Interviewer: The target is a DUF5678 domain-containing protein from unclassified Candidatus Altiarchaeales.

Target sequence: MQKIKPEPKEFLDDMEWGWEHYSEFIEKYPDKWIAIVNKRVAAVGESINEVEDGAEKKTKRKKEKIPVMFIECGGHIY

Starting binder: MSEEVKEEIEKLIAEIEYLLAEVRKLIDKGNKRLVRLEKMIEDQLQILKFKVKNSDPAFYERIRYMAEKAKEAAYYLLAEVEEEEKEKQ

Folding the sequences together gives this model.
């Protein structure tokens, strides 16, 4: 293990990357949850648990250090 | 019950507001990345306020999870801003 633990900066970097690409995600993952690790979409799913678990299994990062966002395809009032 | 989840969302919103207020006290306005991150979380906060007021209760659990993730982001941003201020002070 070359890293002891993720820094808050890694969480923020991945979140920032996700927001920078949000327009792209609207086309690819409408109304889906996504998890972002190392500036890549690591999991796509219908719930936070699904994407956190999927991303944790694919990467070395603990789920509490993984940003997750819901991709709104529009500003609807339900 | 749906009212219980709504109350949880409102508590989370208040916590996010508090965290962002602390961030704004410390943030270096010349640090464009941190300013952008604060604005991004503030935008999410406004979306959450709108959704909790206007959405069908069937969507409250989704809104709660969004609020939880925004709070995590605000918490990490505050930690980052505190670390940067320490280095400059």
């Amino acid at each position: 293990m070359q890293k002891i633990k993720p820094e808050p900066k890694e969480f923020l970097d991945d979140m920032e990357w996700g927001w920078e690409h949000y327009s792209e995600f609207i086309e690819k993952y409408p109304d889906k949850w996504i998890a972002i690790v190392n500036k890549r979409v690591a999991a796509v799913g219908e719930s936070i648990n699904e994407v956190e678990d999927g991303a944790e299994k694919k990467t070395k990062r603990k789920k509490e250090k993984i940003p997750v966002m819901f991709i709104e395809c529009g500003g609807h009032i339900y | 019950m749906s009212e219980e989840v709504k109350e949880e969302i409102e508590k989370l919103i208040a916590e996010i507001e508090y965290l962002l207020a602390e961030v704004r006290k410390l943030i270096d306005k010349g640090n464009k990345r941190l300013v952008r991150l604060e604005k991004m979380i503030e935008d999410q906060l406004q979306i959450l306020k709108f959704k909790v007021k206007n959405s069908d209760p069937a969507f409250y659990e989704r809104i709660r999870y969004m609020a939880e993730k925004a709070k995590e982001a605000a918490y990490y941003l505050l930690a980052e801003v505190e670390e940067e201020e320490k280095e400059k002070q």

Designer: All structures and binding outcomes here are computer predictions, not measurements.

Interviewer: The first mutant is Q44M, in the binder's second helix, where glutamine rests against target W19. What happens?

Designer: The modelled interface improves greatly, making this the parent. Methionine reaches target M15 as well as W19, and its flexible, nonpolar chain probably suits that greasy patch better than an amide. Binder I47 and M66 also meet W19, and binder Y65 meets target V68, though salt bridges from binder R33 to target E16 and binder K69 to target E52 disappear.

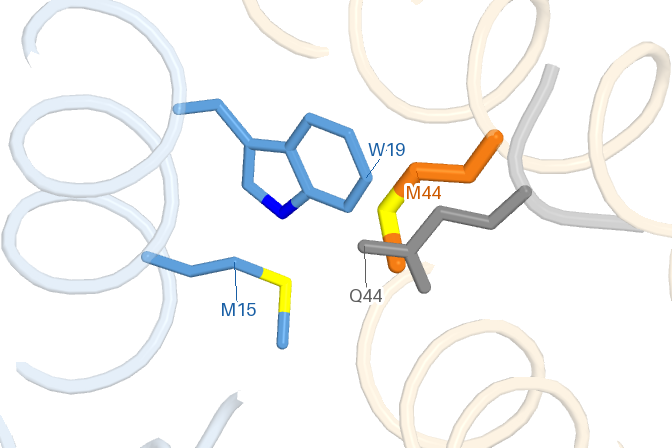
Q44M beside target M15 and W19, with the old side chain gray, the new one orange and target residues blue. These views use one predicted model apiece and draw its polar contacts as dashes; the description keeps to bonds found in a majority of the models.

Interviewer: In the same helix, R36 forms a salt bridge with target E16. What about R36H?

Designer: A large predicted loss. Histidine hydrogen-bonds to target E16 and E20, but it is shorter and mostly uncharged, so it probably cannot replace the ion pair.

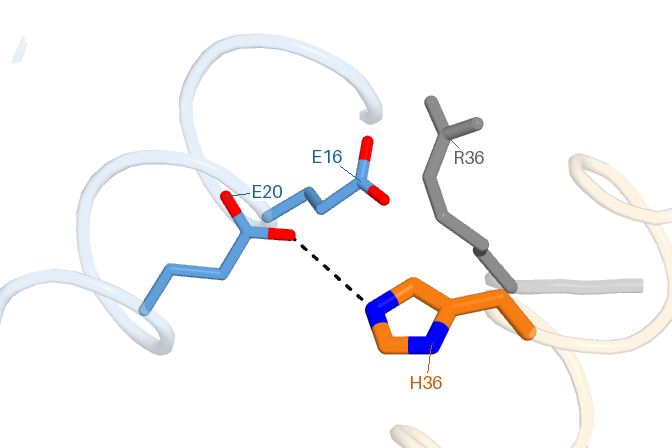
R36H with target E16 and E20.

Interviewer: Next come F59H and K69Q, in the third helix. F59 has no lasting contact, and K69 grazes target F11 and M15.

Designer: Predicted affinity increases, and both swaps enter the parent. H59 stays unengaged, while Q69 lies against target M15 and hydrogen-bonds to the backbone of target V68. A neutral amide may suit this largely nonpolar spot, but the swaps' effects cannot be separated.

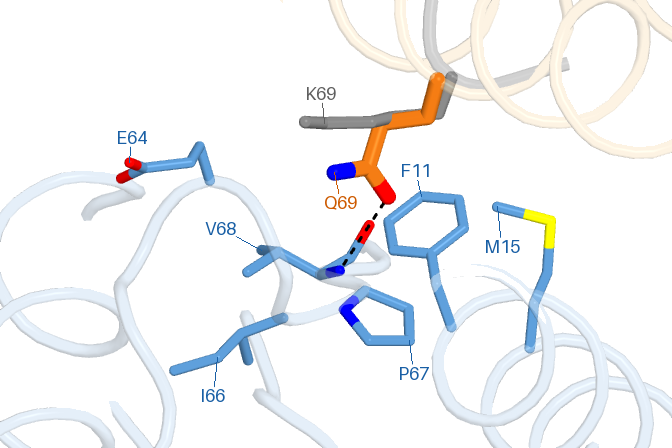
K69Q with target F11, M15, E64, I66, P67 and V68.

Interviewer: And R33Q with E80D? R33 pairs with target D13, near the like-charged K9, while E80 brushes target P8, K9 and L12.

Designer: The modelled interface deteriorates sharply. Neither new residue holds a contact, and the binder shifts. Its L37 leaves target L12 and E16, and its M40 leaves M15, while its I47 and K51 meet target Y22. The lost charge or the shorter acid could be loosening this end.

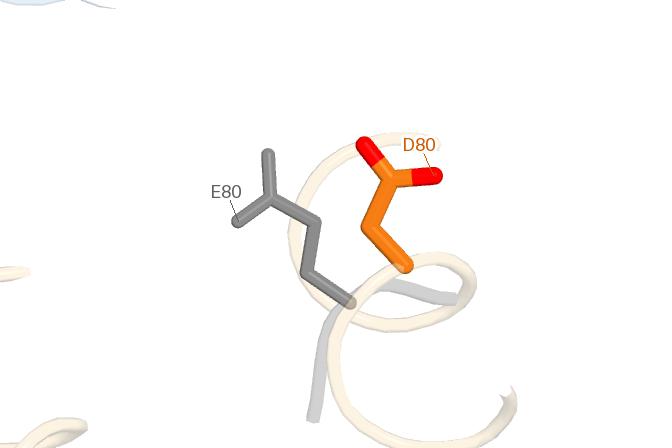
E80D, with the old binder laid onto the new pose and no target residue close enough to draw.

Interviewer: What does R36K do to that position's salt bridge with target E16?

Designer: Predicted affinity decreases, although lysine bridges to both E16 and target E20. Charge alone seems insufficient. Arginine's broad, flat tip may offer better hydrogen-bond geometry than either lysine or histidine.

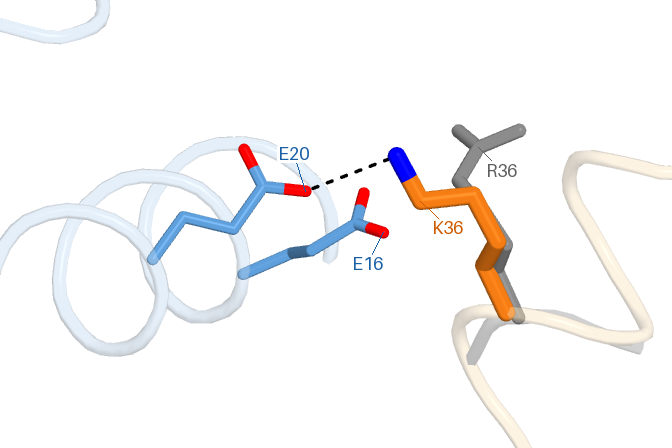
R36K with target E16 and E20.

Interviewer: Consider I47L with S55A. I47 touches target W19, and S55, in a loop, has no regular partner.

Designer: The modelled interface is about as good as before, so the parent stays. Leucine keeps W19 and adds target H76, while alanine remains free. Both look like tolerated, conservative changes.

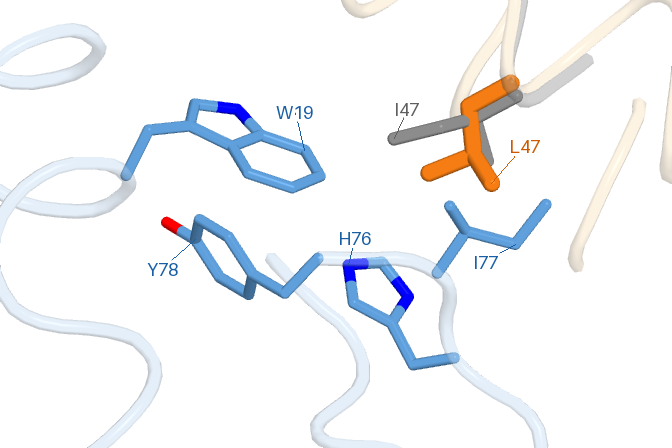
I47L with target W19, H76, I77 and Y78.

Interviewer: L37 sits against target L12 and E16. How does L37F fare?

Designer: It brings a predicted loss. The ring keeps both neighbours and adds target D13, but binder I47 loses target W19. Extra bulk beside acidic residues may disturb the fit along the helix.

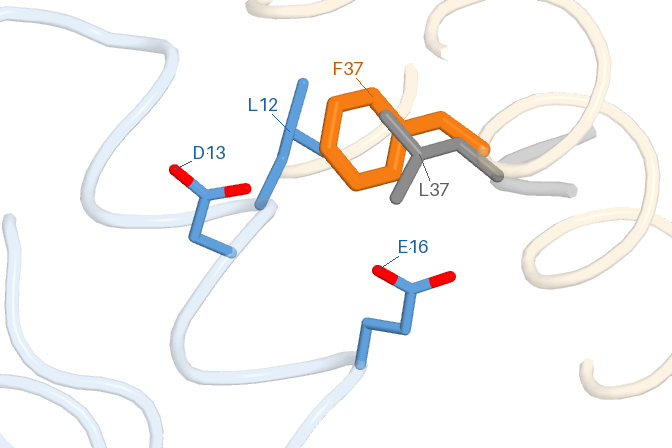
L37F with target L12, D13 and E16.

Interviewer: What about F50Y, where the parent's phenylalanine makes no consistent contact?

Designer: Predicted affinity is essentially unchanged, and the swap is not kept. Tyrosine finds no partner either, so its hydroxyl probably adds little. Elsewhere, binder I47 gains target H76 and binder Y65 loses target W33.

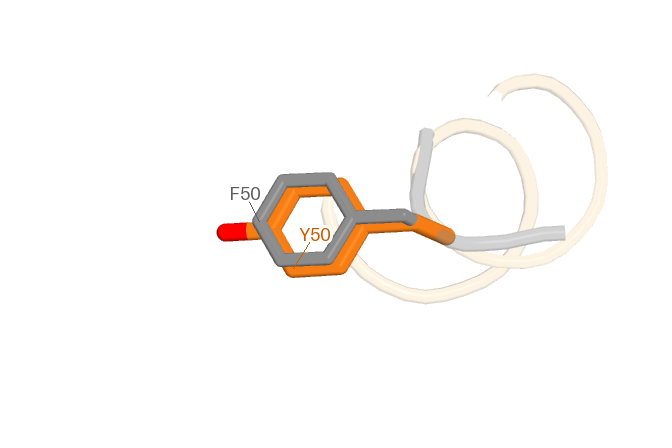
F50Y, with no target residue near enough to draw.

Interviewer: Now M44I with R62V. M44 covers target M15 and W19, and R62, in the third helix, lies along target W33 and F70.

Designer: The modelled interface deteriorates. Valine keeps both aromatic partners, but isoleucine loses M15, and binder I47 leaves W19. Shorter, branched side chains may fill these sites less well, though either swap could be responsible.

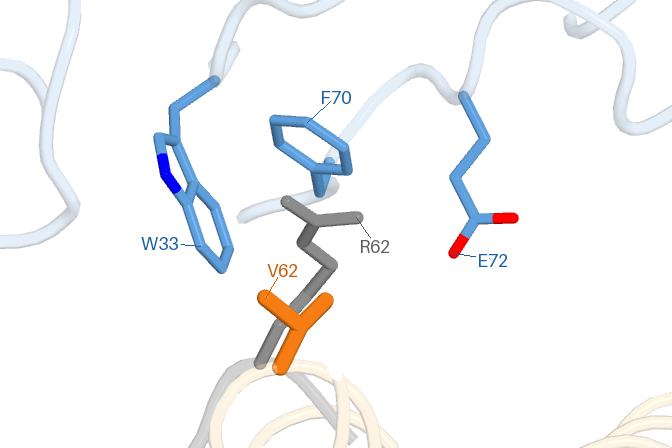
R62V with target W33, F70 and E72.

Interviewer: Another mutant combines R36Y and E72Q. R36 pairs with target E16, and the binder's E72, in the third helix, touches target F11.

Designer: That is a predicted loss. Q72 keeps F11 and adds a hydrogen bond to the backbone of target E64, while Y36 meets E16 without a salt bridge. Replacing R36 fits the earlier losses there, but this pair doesn't isolate it.

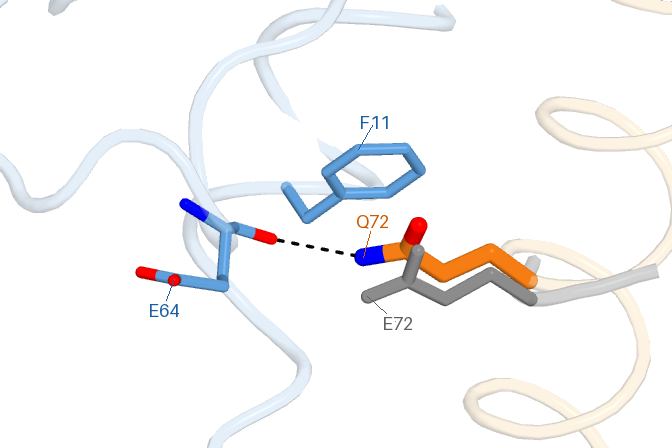
Binder E72Q with target F11 and E64.

Interviewer: Q69 contacts target M15 and hydrogen-bonds to the backbone of target V68. What if it is shortened, with Q69N?

Designer: Predicted affinity decreases steeply. Asparagine retains both interactions, and binder R33 even gains contact with target K9, so the contacts don't explain it. Perhaps the shorter amide reaches the backbone only with strain.

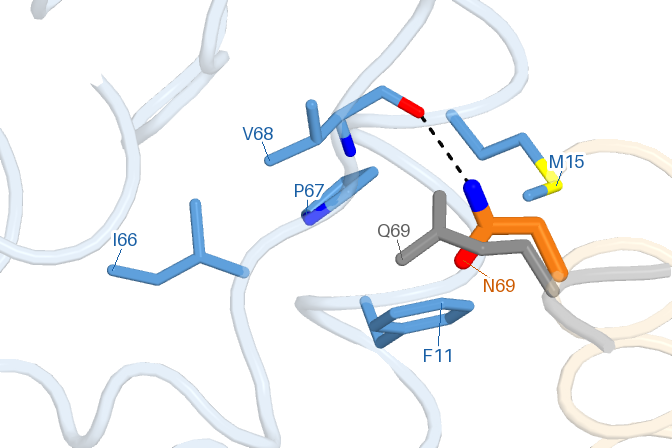
Q69N with target F11, M15, I66, P67 and V68.

Interviewer: And R62M with Y76Q? R62 rests on target W33 and F70, and Y76, further along that helix, on target P8, F11 and L12.

Designer: The predicted loss is large, although both replacements keep those partners. Glutamine lacks tyrosine's broad ring, and methionine lacks the charge that can attract aromatic faces. Either could matter.

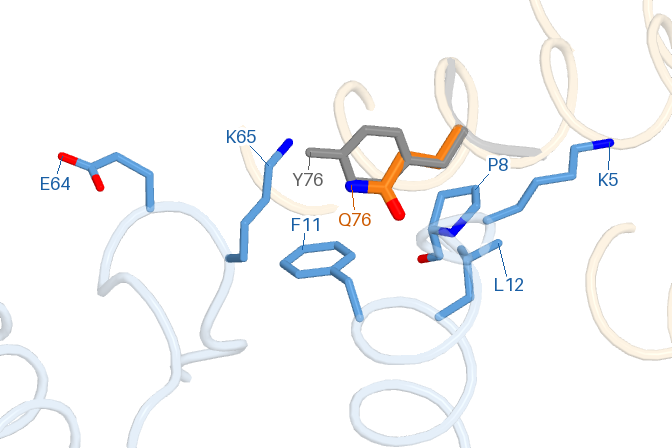
Y76Q with target K5, P8, F11, L12, E64 and K65.

Interviewer: Suppose it is Q69R with Y76L, changing the partner of target M15 and V68 along with that of target P8, F11 and L12.

Designer: Here the modelled interface deteriorates. Arginine only skims M15 and loses the backbone hydrogen bond. Leucine keeps tyrosine's neighbours but may cover them less fully. The cost could come from either position.

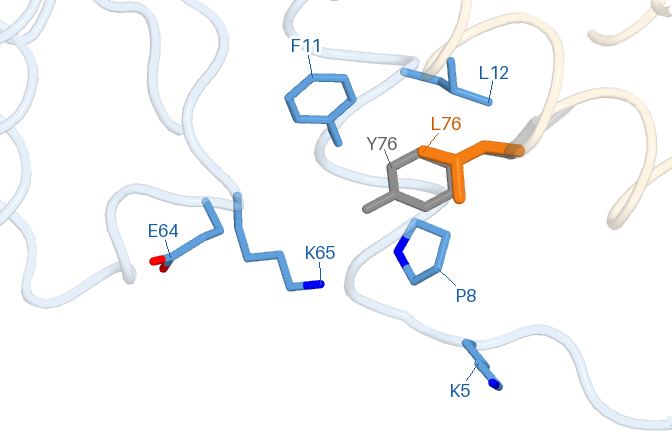
Y76L with target K5, P8, F11, L12, E64 and K65.

Interviewer: How about K51N with Y76E? K51, in the second helix, forms a salt bridge with the target's E72, and Y76 covers that same nonpolar patch.

Designer: Predicted affinity falls a long way. N51 hardly reaches target E72, and E76 leaves the patch, just grazing target K65. Binder M66 gains target M69, and binder Q69 gains target F11, but these apparently cannot offset losing both the ion pair and the ring.

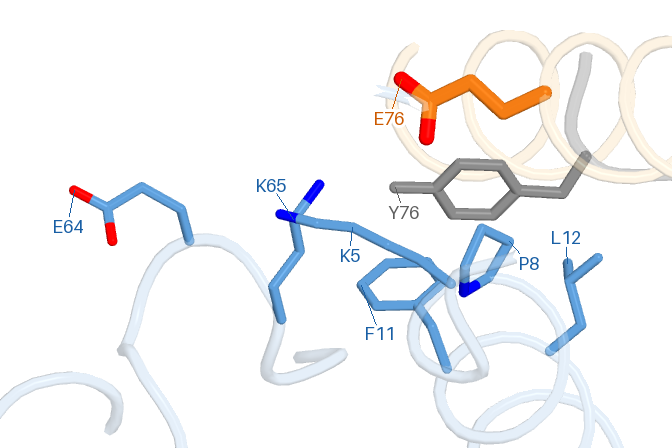
Y76E with target K5, P8, F11, L12, E64 and K65.

Interviewer: Take S55A with E72R. S55 has no stable contact, and the binder's E72 lies against target F11.

Designer: This gives a predicted gain, and both swaps join the parent. A55 remains free, while R72 touches F11 and target E64. Binder Y76 gains a hydrogen bond to E64's backbone, though binder I47 loses target W19. A positive charge plausibly suits acidic E64 better than a negative one, but neither swap appears alone.

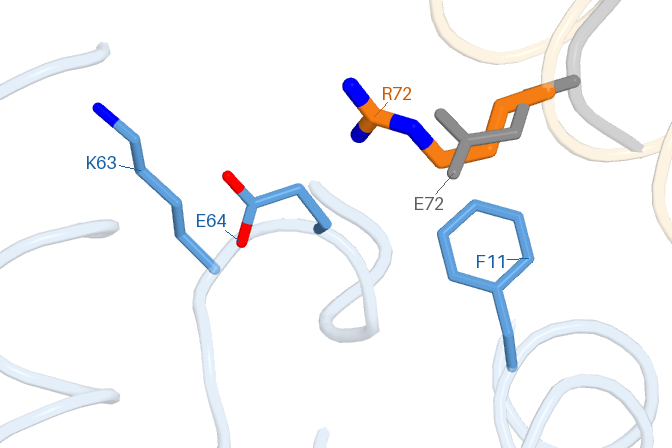
Binder E72R with target F11, K63 and E64.

Interviewer: What of M44W with Y65W? M44 meets target M15 and W19. Y65, in the third helix, contacts target W33, I48 and V68 and hydrogen-bonds to target E52.

Designer: The modelled interface deteriorates badly. W44 keeps its partners, but W65 loses V68 and the bond to E52. Binder M66 leaves W19, while binder Q69 settles against V68. One or both tryptophans may be too bulky, and tyrosine's hydroxyl is gone.

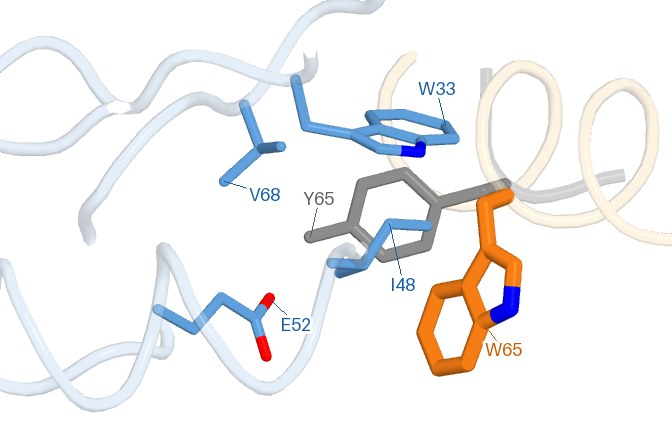
Y65W with target W33, I48, E52 and V68.

Interviewer: And K51I with L77F? K51 pairs with target E72, and L77, in the third helix, touches target L12.

Designer: A large predicted loss follows. I51 trades the salt bridge for contact with target I77, and F77 stays on L12. Binder I47 regains target W19, but binder M40 loses it. The missing charge, the larger ring or both may be at fault.

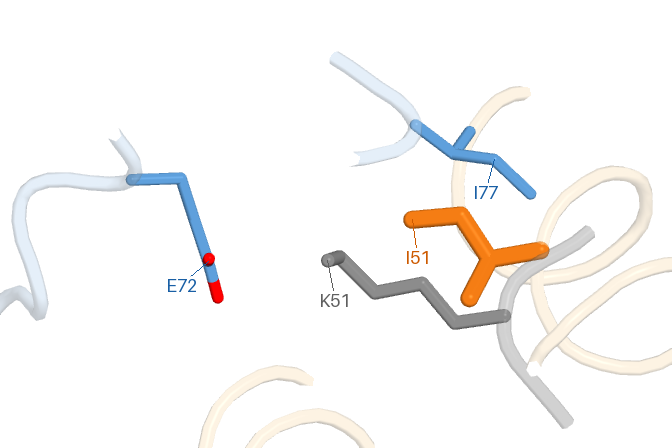
K51I with target E72 and I77.

Interviewer: Which design comes out best overall?

Designer: The parent carrying Q44M, S55A, F59H, K69Q and E72R. Its interface is confidently modelled, with a large predicted gain over the start.

Final binder: MSEEVKEEIEKLIAEIEYLLAEVRKLIDKGNKRLVRLEKMIEDMLQILKFKVKNADPAHYERIRYMAEQAKRAAYYLLAEVEEEEKEKQ

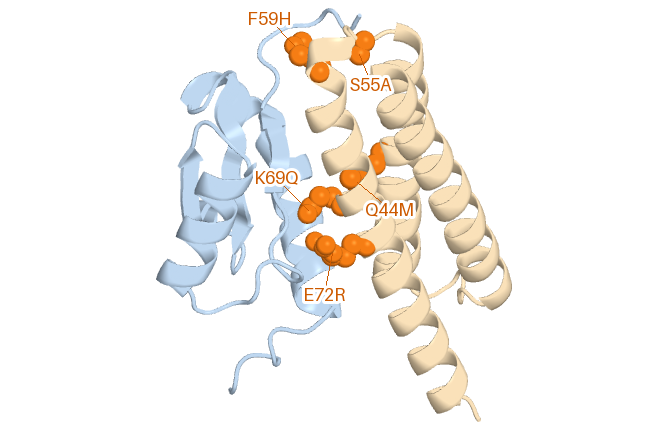
The final complex, with the target pale blue, the binder pale orange and side chains that differ from the start as orange spheres.

Interviewer: So what does this target want from a binder?

Designer: The predictions favor well-fitted nonpolar cover over the target's L12, M15 and W19. Methionine at binder position 44 has the clearest support, alongside the binder's L37, M40, M66, A73 and L77. They also favor glutamine at binder 69, for reaching the backbone of target V68.

On evidence from paired swaps, they favor tyrosine at binder 65, by target W33, I48, V68 and E52, and at 76, over target P8, F11 and L12, with binder R62 along target W33 and F70.

Positive binder residues face the target's acids: R33 at D13, R36 at E16, K51 at E72 and R72 at E64. Arginine specifically is preferred at 36, while binder positions 47, 50 and 55 appear to tolerate conservative changes.

The predictions argue against removing those salt bridges, shortening Q69, giving up the ring at 76 or adding bulky aromatics at 37, and less certainly at 44, 65 and 77. Extra contacts alone do not ensure a predicted gain.